Designing a minibinder for the endoribonuclease YbeY

Our target is the bacterial endoribonuclease YbeY: MSATSPHQTSTRYVRSSPRPLLESFTQESVMRKRITLLATRRIQRKAALRRLVKSVLDAQGCNKRVNIVLTDDETLRDLNERFKGRKGPTDVLAFDFEEPDFLGEVYVSLDRAREQALDYGVSEEEEIERLVLHGLLHLLGYPHTQMEPIMKRYLG

We start from this minibinder: MARELSEAELRRAAERFAEEAARQLRALVRRTSDPEALLAVYKRLMRKYREQFAELAGGTDMMPVFHWRIIRVVQEVVRDSPGAD

This is the structural model for those sequences.
């Protein structure tokens, strides 16, 4: 009923026919317009992550755009120190822009996600989804004390 | 009237906007270390240049290019702060 498998990376091959991706244009175009997903390295199940974000935004009736940035510890540490006044490692940051068409930005450390996935006994991709959802709920105005039960609803 | 910009032209525009934002962020970092003030200016600069870039880009979604340039600028500004020397 919900799961569309994004299983292929064939959309990234270099020299094939000029425009074989009409159906992917339809779906990716919608995701690209509302959800911008950037990663400093290749990650598995990127389409599933986009679908998770889309499902949350749809459930909240949110038509605003959001940027999801999967990056490294150095970037999050720098942002955390300069914009939040906090030192030390951090796994996720959310910046609410308070604009009519732009929800904000979620930054996730892939380094922290990898380490935490090992600690929790889950896959790296599962931990990335958890961290992204955490930041997204923050942008949507959920108090931190209520996040865990809500996150369980979206993650299963 | 206005012609469509190529992807290469849009990438160069994103770089110019990021460089302008960098100059303003560097100037601010020299005057204050208050995180609330820095974040407020960052959000204002991002809004300003996002709007300008969106107008140039028309319907083309090149915002990820602009955003990545800003992330790198922020890292450079922090690295060049007094604590870096």
């Amino acid at each position: 009923m919900s799961a569309t498998s994004p299983h292929q990376t064939s959309t990234r091959y270099v020299r094939s026919s000029p425009r074989p991706l009409l159906e992917s244009f339809t779906q990716e175009s919608v995701m690209r317009k509302r959800i911008t997903l950037l990663a400093t390295r290749r990650i598995q199940r990127k389409a599933a992550l986009r679908r998770l974000v889309k499902s949350v935004l749809d459930a909240q009736g949110c038509n605003k755009r959001v940027n999801i940035v999967l990056t490294d510890d150095e970037t999050l540490r720098d942002l955390n120190e300069r914009f939040k006044g906090r030192k030390g490692p951090t796994d996720v940051l959310a910046f609410d822009f308070e604009e009519p068409d732009f929800l904000g930005e979620v930054y996730v450390s892939l380094d922290r996600a990898r380490e935490q996935a090992l600690d929790y006994g889950v896959s790296e991709e599962e931990e990335i989804e958890r961290l992204v959802l955490h930041g997204l709920l923050h942008l949507l105005g959920y108090p931190h004390t209520q996040m865990e039960p809500i996150m369980k609803r979206y993650l299963g | 009237m206005a012609r469509e910009l190529s992807e290469a032209e849009l990438r160069r525009a994103a770089e110019r906007f990021a460089e302008e934002a960098a100059r303003q962020l560097r100037a601010l970092v020299r005057r204050t270390s208050d995180p609330e003030a820095l974040l407020a200016v960052y959000k204002r600069l991002m809004r300003k240049y996002r709007e300008q870039f969106a107008e140039l880009a028309g319907g083309t979604d090149m915002m990820p290019v602009f955003h990545w340039r800003i992330i790198r600028v922020v890292q450079e500004v922090v690295r060049d702060s007094p604590g870096a020397d």

Every structure here is a prediction, and every binding outcome is inferred from those structures, not measured.

1. We mutate the binder from M to F at position 46 and from I to R at position 71. Predicted binding is greatly reduced, with no reliable pose. M46, in helix 2, originally rests against the target's F97, and I71, in helix 3, against its Y107. Extra bulk or a charge could upset these hydrophobic contacts, but we cannot tell which mutation matters.

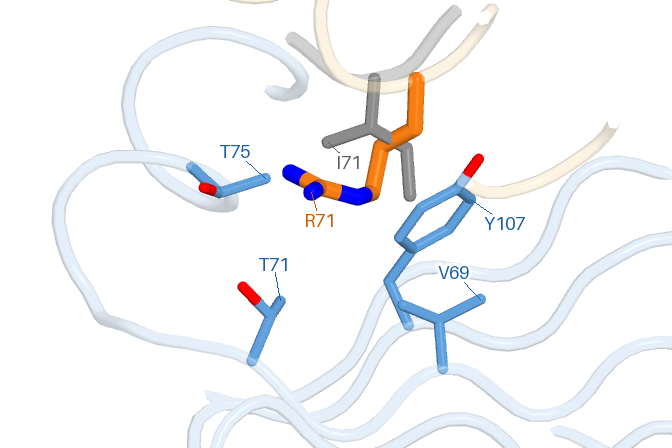
I to R at position 71, overlaid on the earlier pose near target V69, T71, T75 and Y107, with the old side chain gray, the new one orange and target residues blue. Dashes in these pictures mark polar contacts in a single prediction; the text follows the consensus of the predictions, so the two can differ.

2. Next comes P to D at position 35, in helix 2, and the modelled interface deteriorates sharply. The proline fits against target F83, K84 and G85, whereas this variant finds no dependable placement. That snug site may be unable to accommodate a charged group.

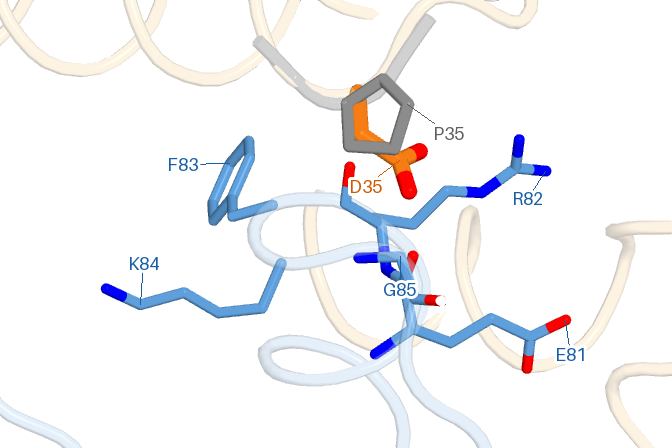
P to D at position 35, overlaid on the earlier pose beside target F83, K84 and G85.

3. With P to L at position 35, the predicted loss is again large and the pose uncertain. Leucine is uncharged, so charge cannot be the whole story. The space beside target F83 to G85 probably suits a compact residue.

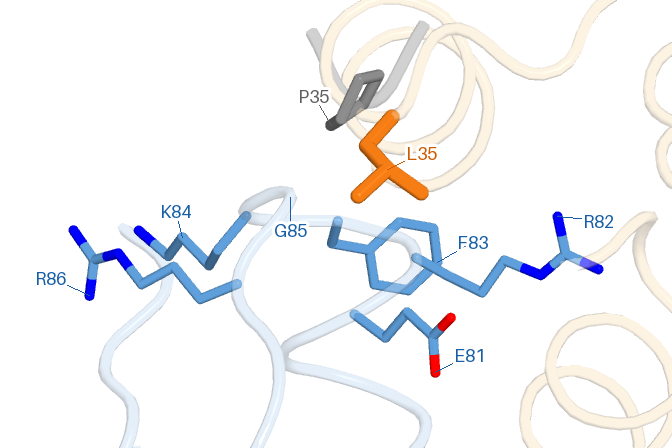
P to L at position 35, overlaid on the earlier pose near target E81 to R86.

4. Now we pair P to E at position 35 with S to W at position 81. Predicted binding falls steeply, and no convincing complex forms. The binder's S81, in a loop, only grazes target R82 beforehand. Glutamate could crowd the proline's site, though the tryptophan may also contribute.

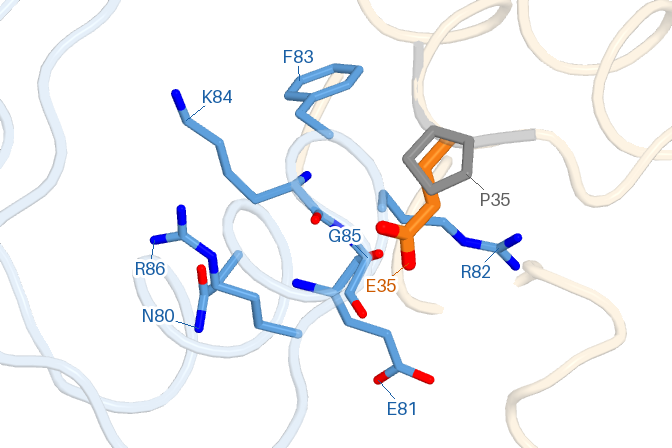
P to E at position 35, overlaid on the earlier pose near target N80 to R86.

5. This variant carries L to V at position 39 and D to F at position 61. It brings a large predicted loss, leaving no trustworthy pose. L39, in helix 2, normally meets target F83 and F95, while the loop residue D61 just brushes target K33 and T36. Valine may be too short for those rings, but its effect is not isolated.

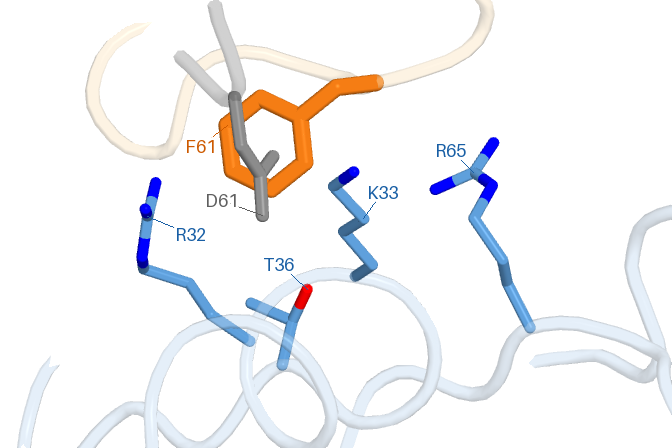
D to F at position 61, overlaid on the earlier pose near target R32, K33, T36 and R65.

6. We try Q to F at position 75, in helix 3, and the modelled interface improves. Glutamine hydrogen-bonds to target T75; phenylalanine gives up that bond and lies against target T71, T75 and Y107, plausibly burying more nonpolar surface. The pose also shifts. Binder M63 reaches target R65, V78 gains target L79 and F83, and R50 is no longer near the like charge of R65. Meanwhile, binder H67 loses target L38 and its hydrogen bond to E105. We carry F75 forward in the best design so far.

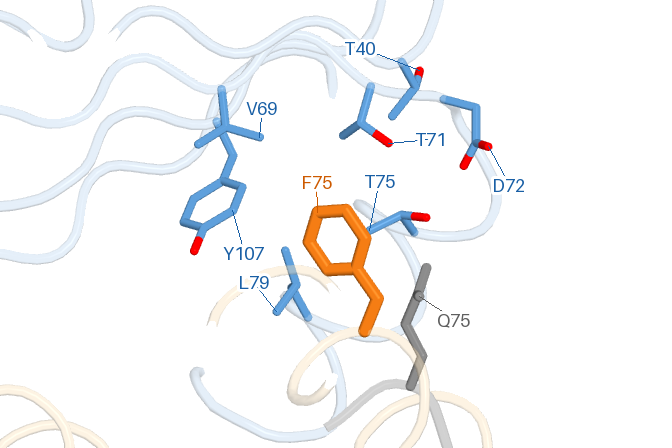
Q to F at position 75, with target residues including T71, T75 and Y107.

7. On that design, we make L to V at position 39 and Y to F at position 42. Predicted binding is much reduced, and the binder cannot be placed reliably. Y42, in helix 2, contacts target F83 and F97 and hydrogen-bonds to E105. Phenylalanine lacks the hydroxyl for that bond, although the valine is also a suspect.

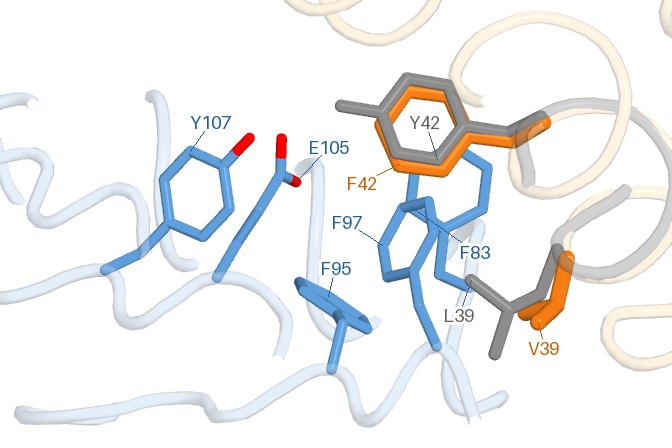
Y to F at position 42 and L to V at position 39, overlaid on the earlier pose near target F83, F95, F97 and E105.

8. Changing K to M at position 43, in helix 2, gives a severe predicted loss and no credible pose. Lysine lies along target F97 and hydrogen-bonds to the backbone of D96. Methionine offers a similar nonpolar stem without the amino group, suggesting that the charged tip matters.

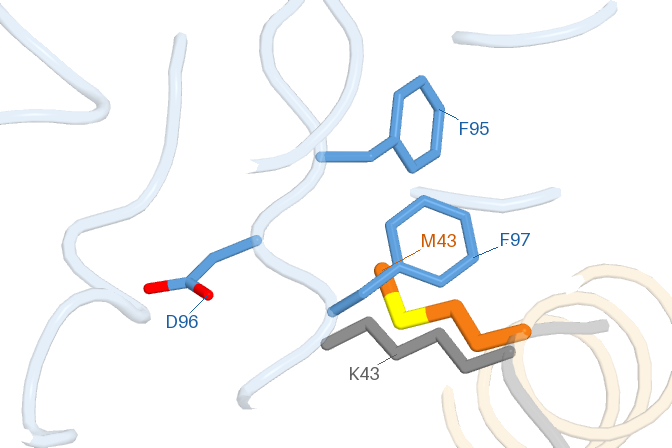
K to M at position 43, beside target F95, D96 and F97.

9. Here the mutation is M to Q at position 46, and predicted binding is improved. Glutamine keeps methionine's contact with target F97, reaches F102 and hydrogen-bonds to E105. A slender side chain with a polar end seems to suit this meeting of aromatic rings and a carboxylate. Q46 joins F75 in the best design so far.

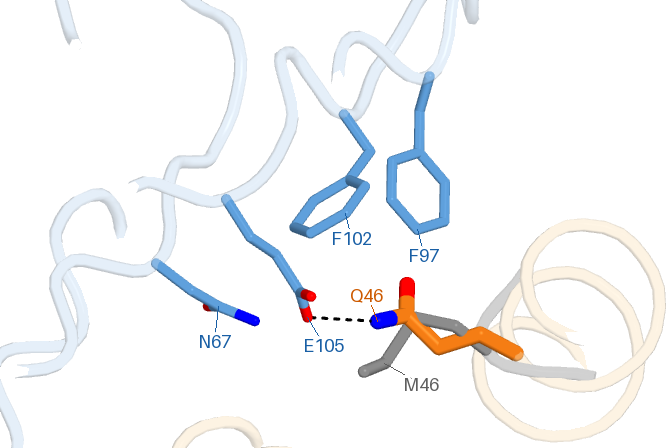
M to Q at position 46, among target N67, F97, F102 and E105.

10. We combine D to K at position 61 with M to D at position 63, and the modelled interface deteriorates badly. Beforehand, D61 touches target K33, and M63, in helix 3, skims target R65. Neither replacement holds a lasting contact. The pose moves, separating binder H67, V74 and V78 from target N67, F83 and R82, respectively. Lysine might be repelled by K33, but either mutation could be responsible.

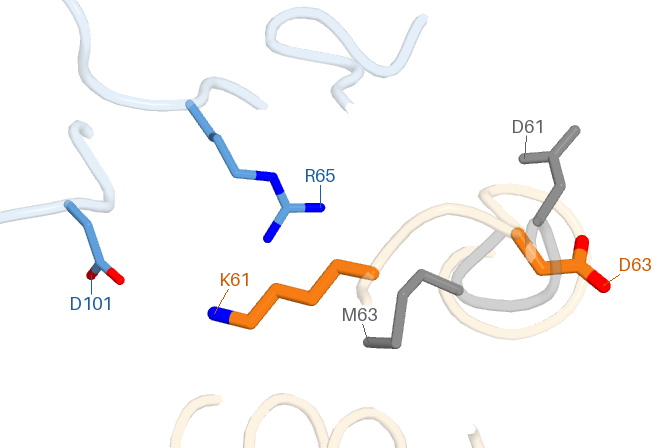
D to K at position 61 and M to D at position 63, with the old binder overlaid on the new pose near target R65 and D101.

11. For L to I at position 39, predicted binding is reduced. Both residues touch target F83 and F95, so the contacts do not explain the loss. Isoleucine, like valine, branches close to the backbone, which may suit this helical site less well.

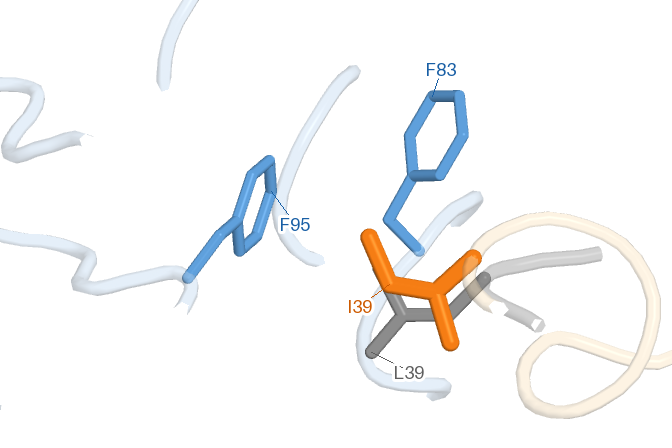
L to I at position 39, beside target F83 and F95.

12. Together, V to M at position 29 and H to F at position 67 yield a predicted gain. In helix 1, methionine settles against target R82, which valine scarcely reaches. In helix 3, phenylalanine gives up histidine's hydrogen bond to target N67, stays against N67 and F102, and adds T36. Fuller packing at either site could explain the gain, and both mutations enter the best design so far.

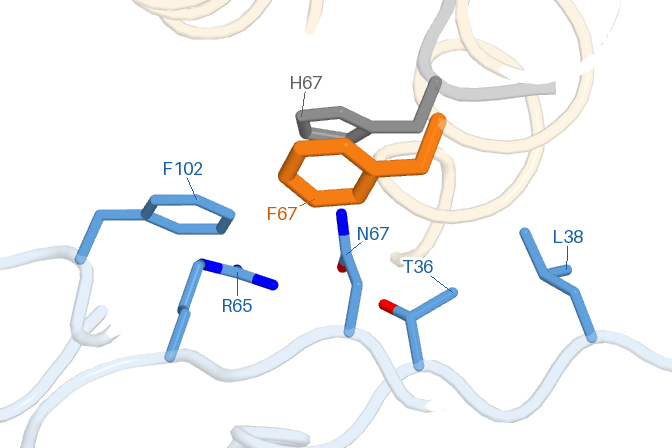
H to F at position 67, among target T36, L38, R65, N67 and F102.

13. We then take M to F at position 29, and predicted binding is essentially unchanged. The ring keeps target R82 and adds F83, while the backbone of binder S81 gains a hydrogen bond to R82. These extra contacts bring no clear advantage, so M29 stays.

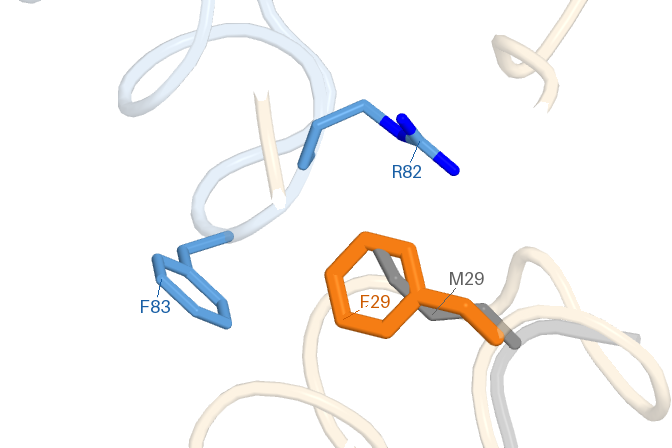
M to F at position 29, beside target R82 and F83.

14. With K to G at position 43 and R to Q at position 50, we see a heavy predicted loss and no settled pose. Glycine removes the side chain that meets target D96 and F97, and may loosen helix 2. Further along that helix, R50 touches target F102 and forms a salt bridge with E99, which neutral glutamine cannot make. Either loss could be decisive.

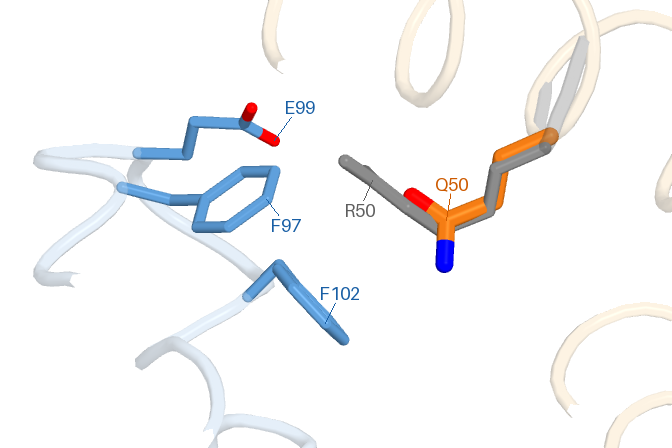
R to Q at position 50, overlaid on the earlier pose near target F97, E99 and F102.

15. Substituting P to S at position 35 leaves predicted binding about level. Serine retains target F83 and K84 and hydrogen-bonds to the backbone of G85, while binder I71 loses target N67. This supports the idea that a small, uncharged residue fits here. We keep the proline.

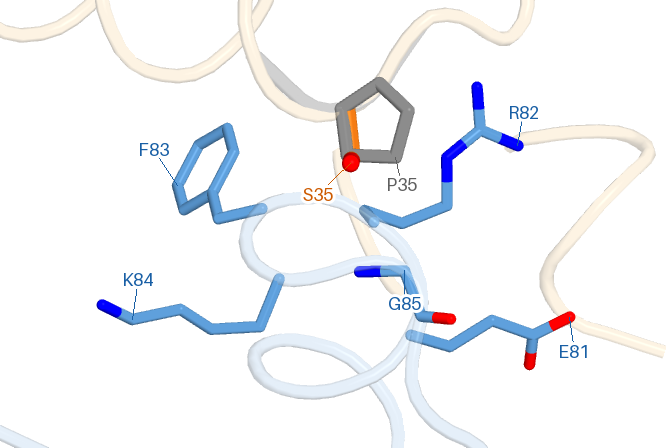
P to S at position 35, beside target F83, K84 and G85.

16. We mutate P to T at position 35 and V to W at position 78. The modelled interface deteriorates markedly. Threonine keeps target F83 and G85 but trades K84 for R82. In helix 3, valine nestles among target D78, L79, R82 and F83; tryptophan retains only R82 and F83, despite a new hydrogen bond from its backbone to R82. Binder Y42, I71 and V74 also lose packing, so added bulk at either site may pry the surfaces apart.

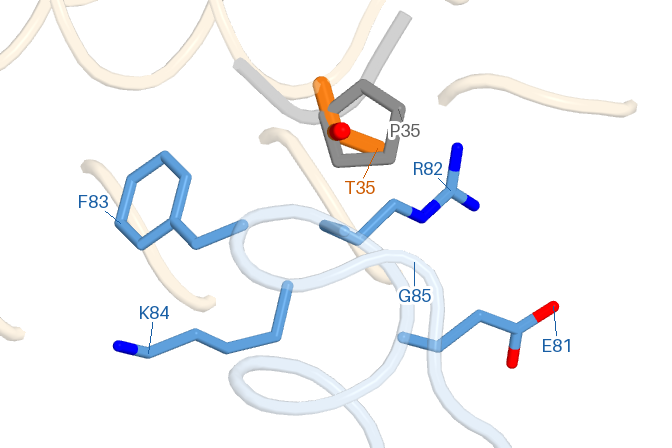
P to T at position 35, near target E81 to G85.

17. Pairing F to W at position 67 with V to N at position 78 greatly reduces predicted binding. Tryptophan keeps target T36, N67 and F102, but asparagine leaves valine's site and only grazes target D72. The pose shifts: binder F75 gains target L79, while M63 loses R65 and V74 loses F83. Losing the hydrophobic valine is a plausible cause, though the larger ring could also displace the helix.

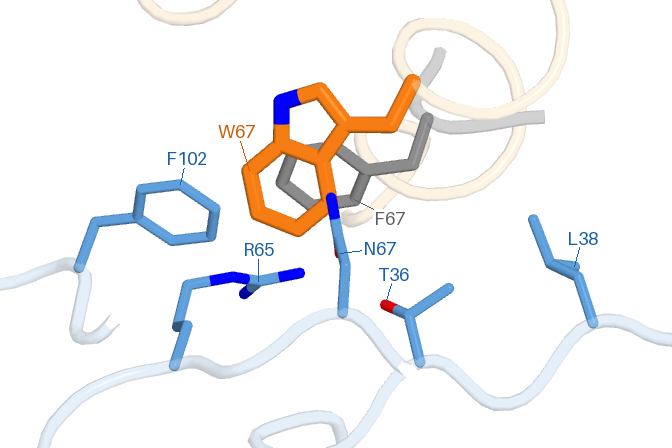
F to W at position 67, among target T36, L38, R65, N67 and F102.

The best design overall is variant 12, which carries M29, Q46, F67 and F75. Its interface is confidently modelled, and its predicted binding is far better than that of the start: MARELSEAELRRAAERFAEEAARQLRALMRRTSDPEALLAVYKRLQRKYREQFAELAGGTDMMPVFFWRIIRVVFEVVRDSPGAD

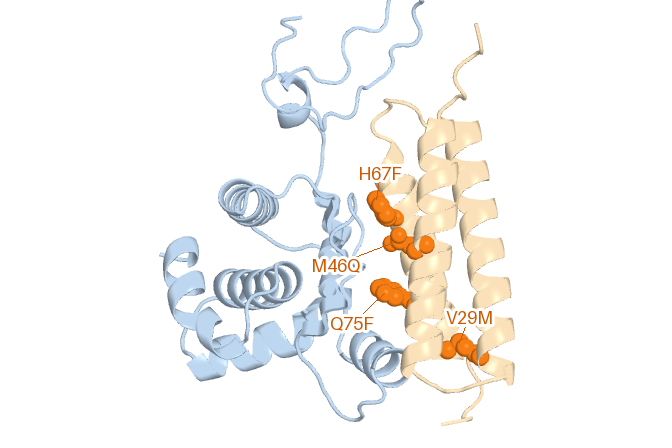
The final complex, with the target pale blue, the binder pale orange and side chains that differ from the start as orange spheres.

So what does YbeY want? The predictions favor hydrophobic cover around its F83, supplied by the binder's L38, L39, Y42, V74 and V78, with compact proline or serine at position 35. Around the target's F97, they favor side chains that both pack and make polar bonds: Y42 and Q46 to target E105, K43 to the backbone of D96, and R47 and R50 to E99.

In helix 3, they favor phenylalanine at position 75 against target Y107, while W68 covers target L38 and T40, and I71 meets target N67 and V69. Phenylalanine at binder position 67 and methionine at 29 are favored as a pair, with phenylalanine serving about as well at 29.

The predictions argue against bulk or negative charge at binder position 35, branching near the backbone at 39, and losing the lysine at 43. They also suggest caution over replacing Y42, R50, I71 or V78, although those positions change only alongside other mutations.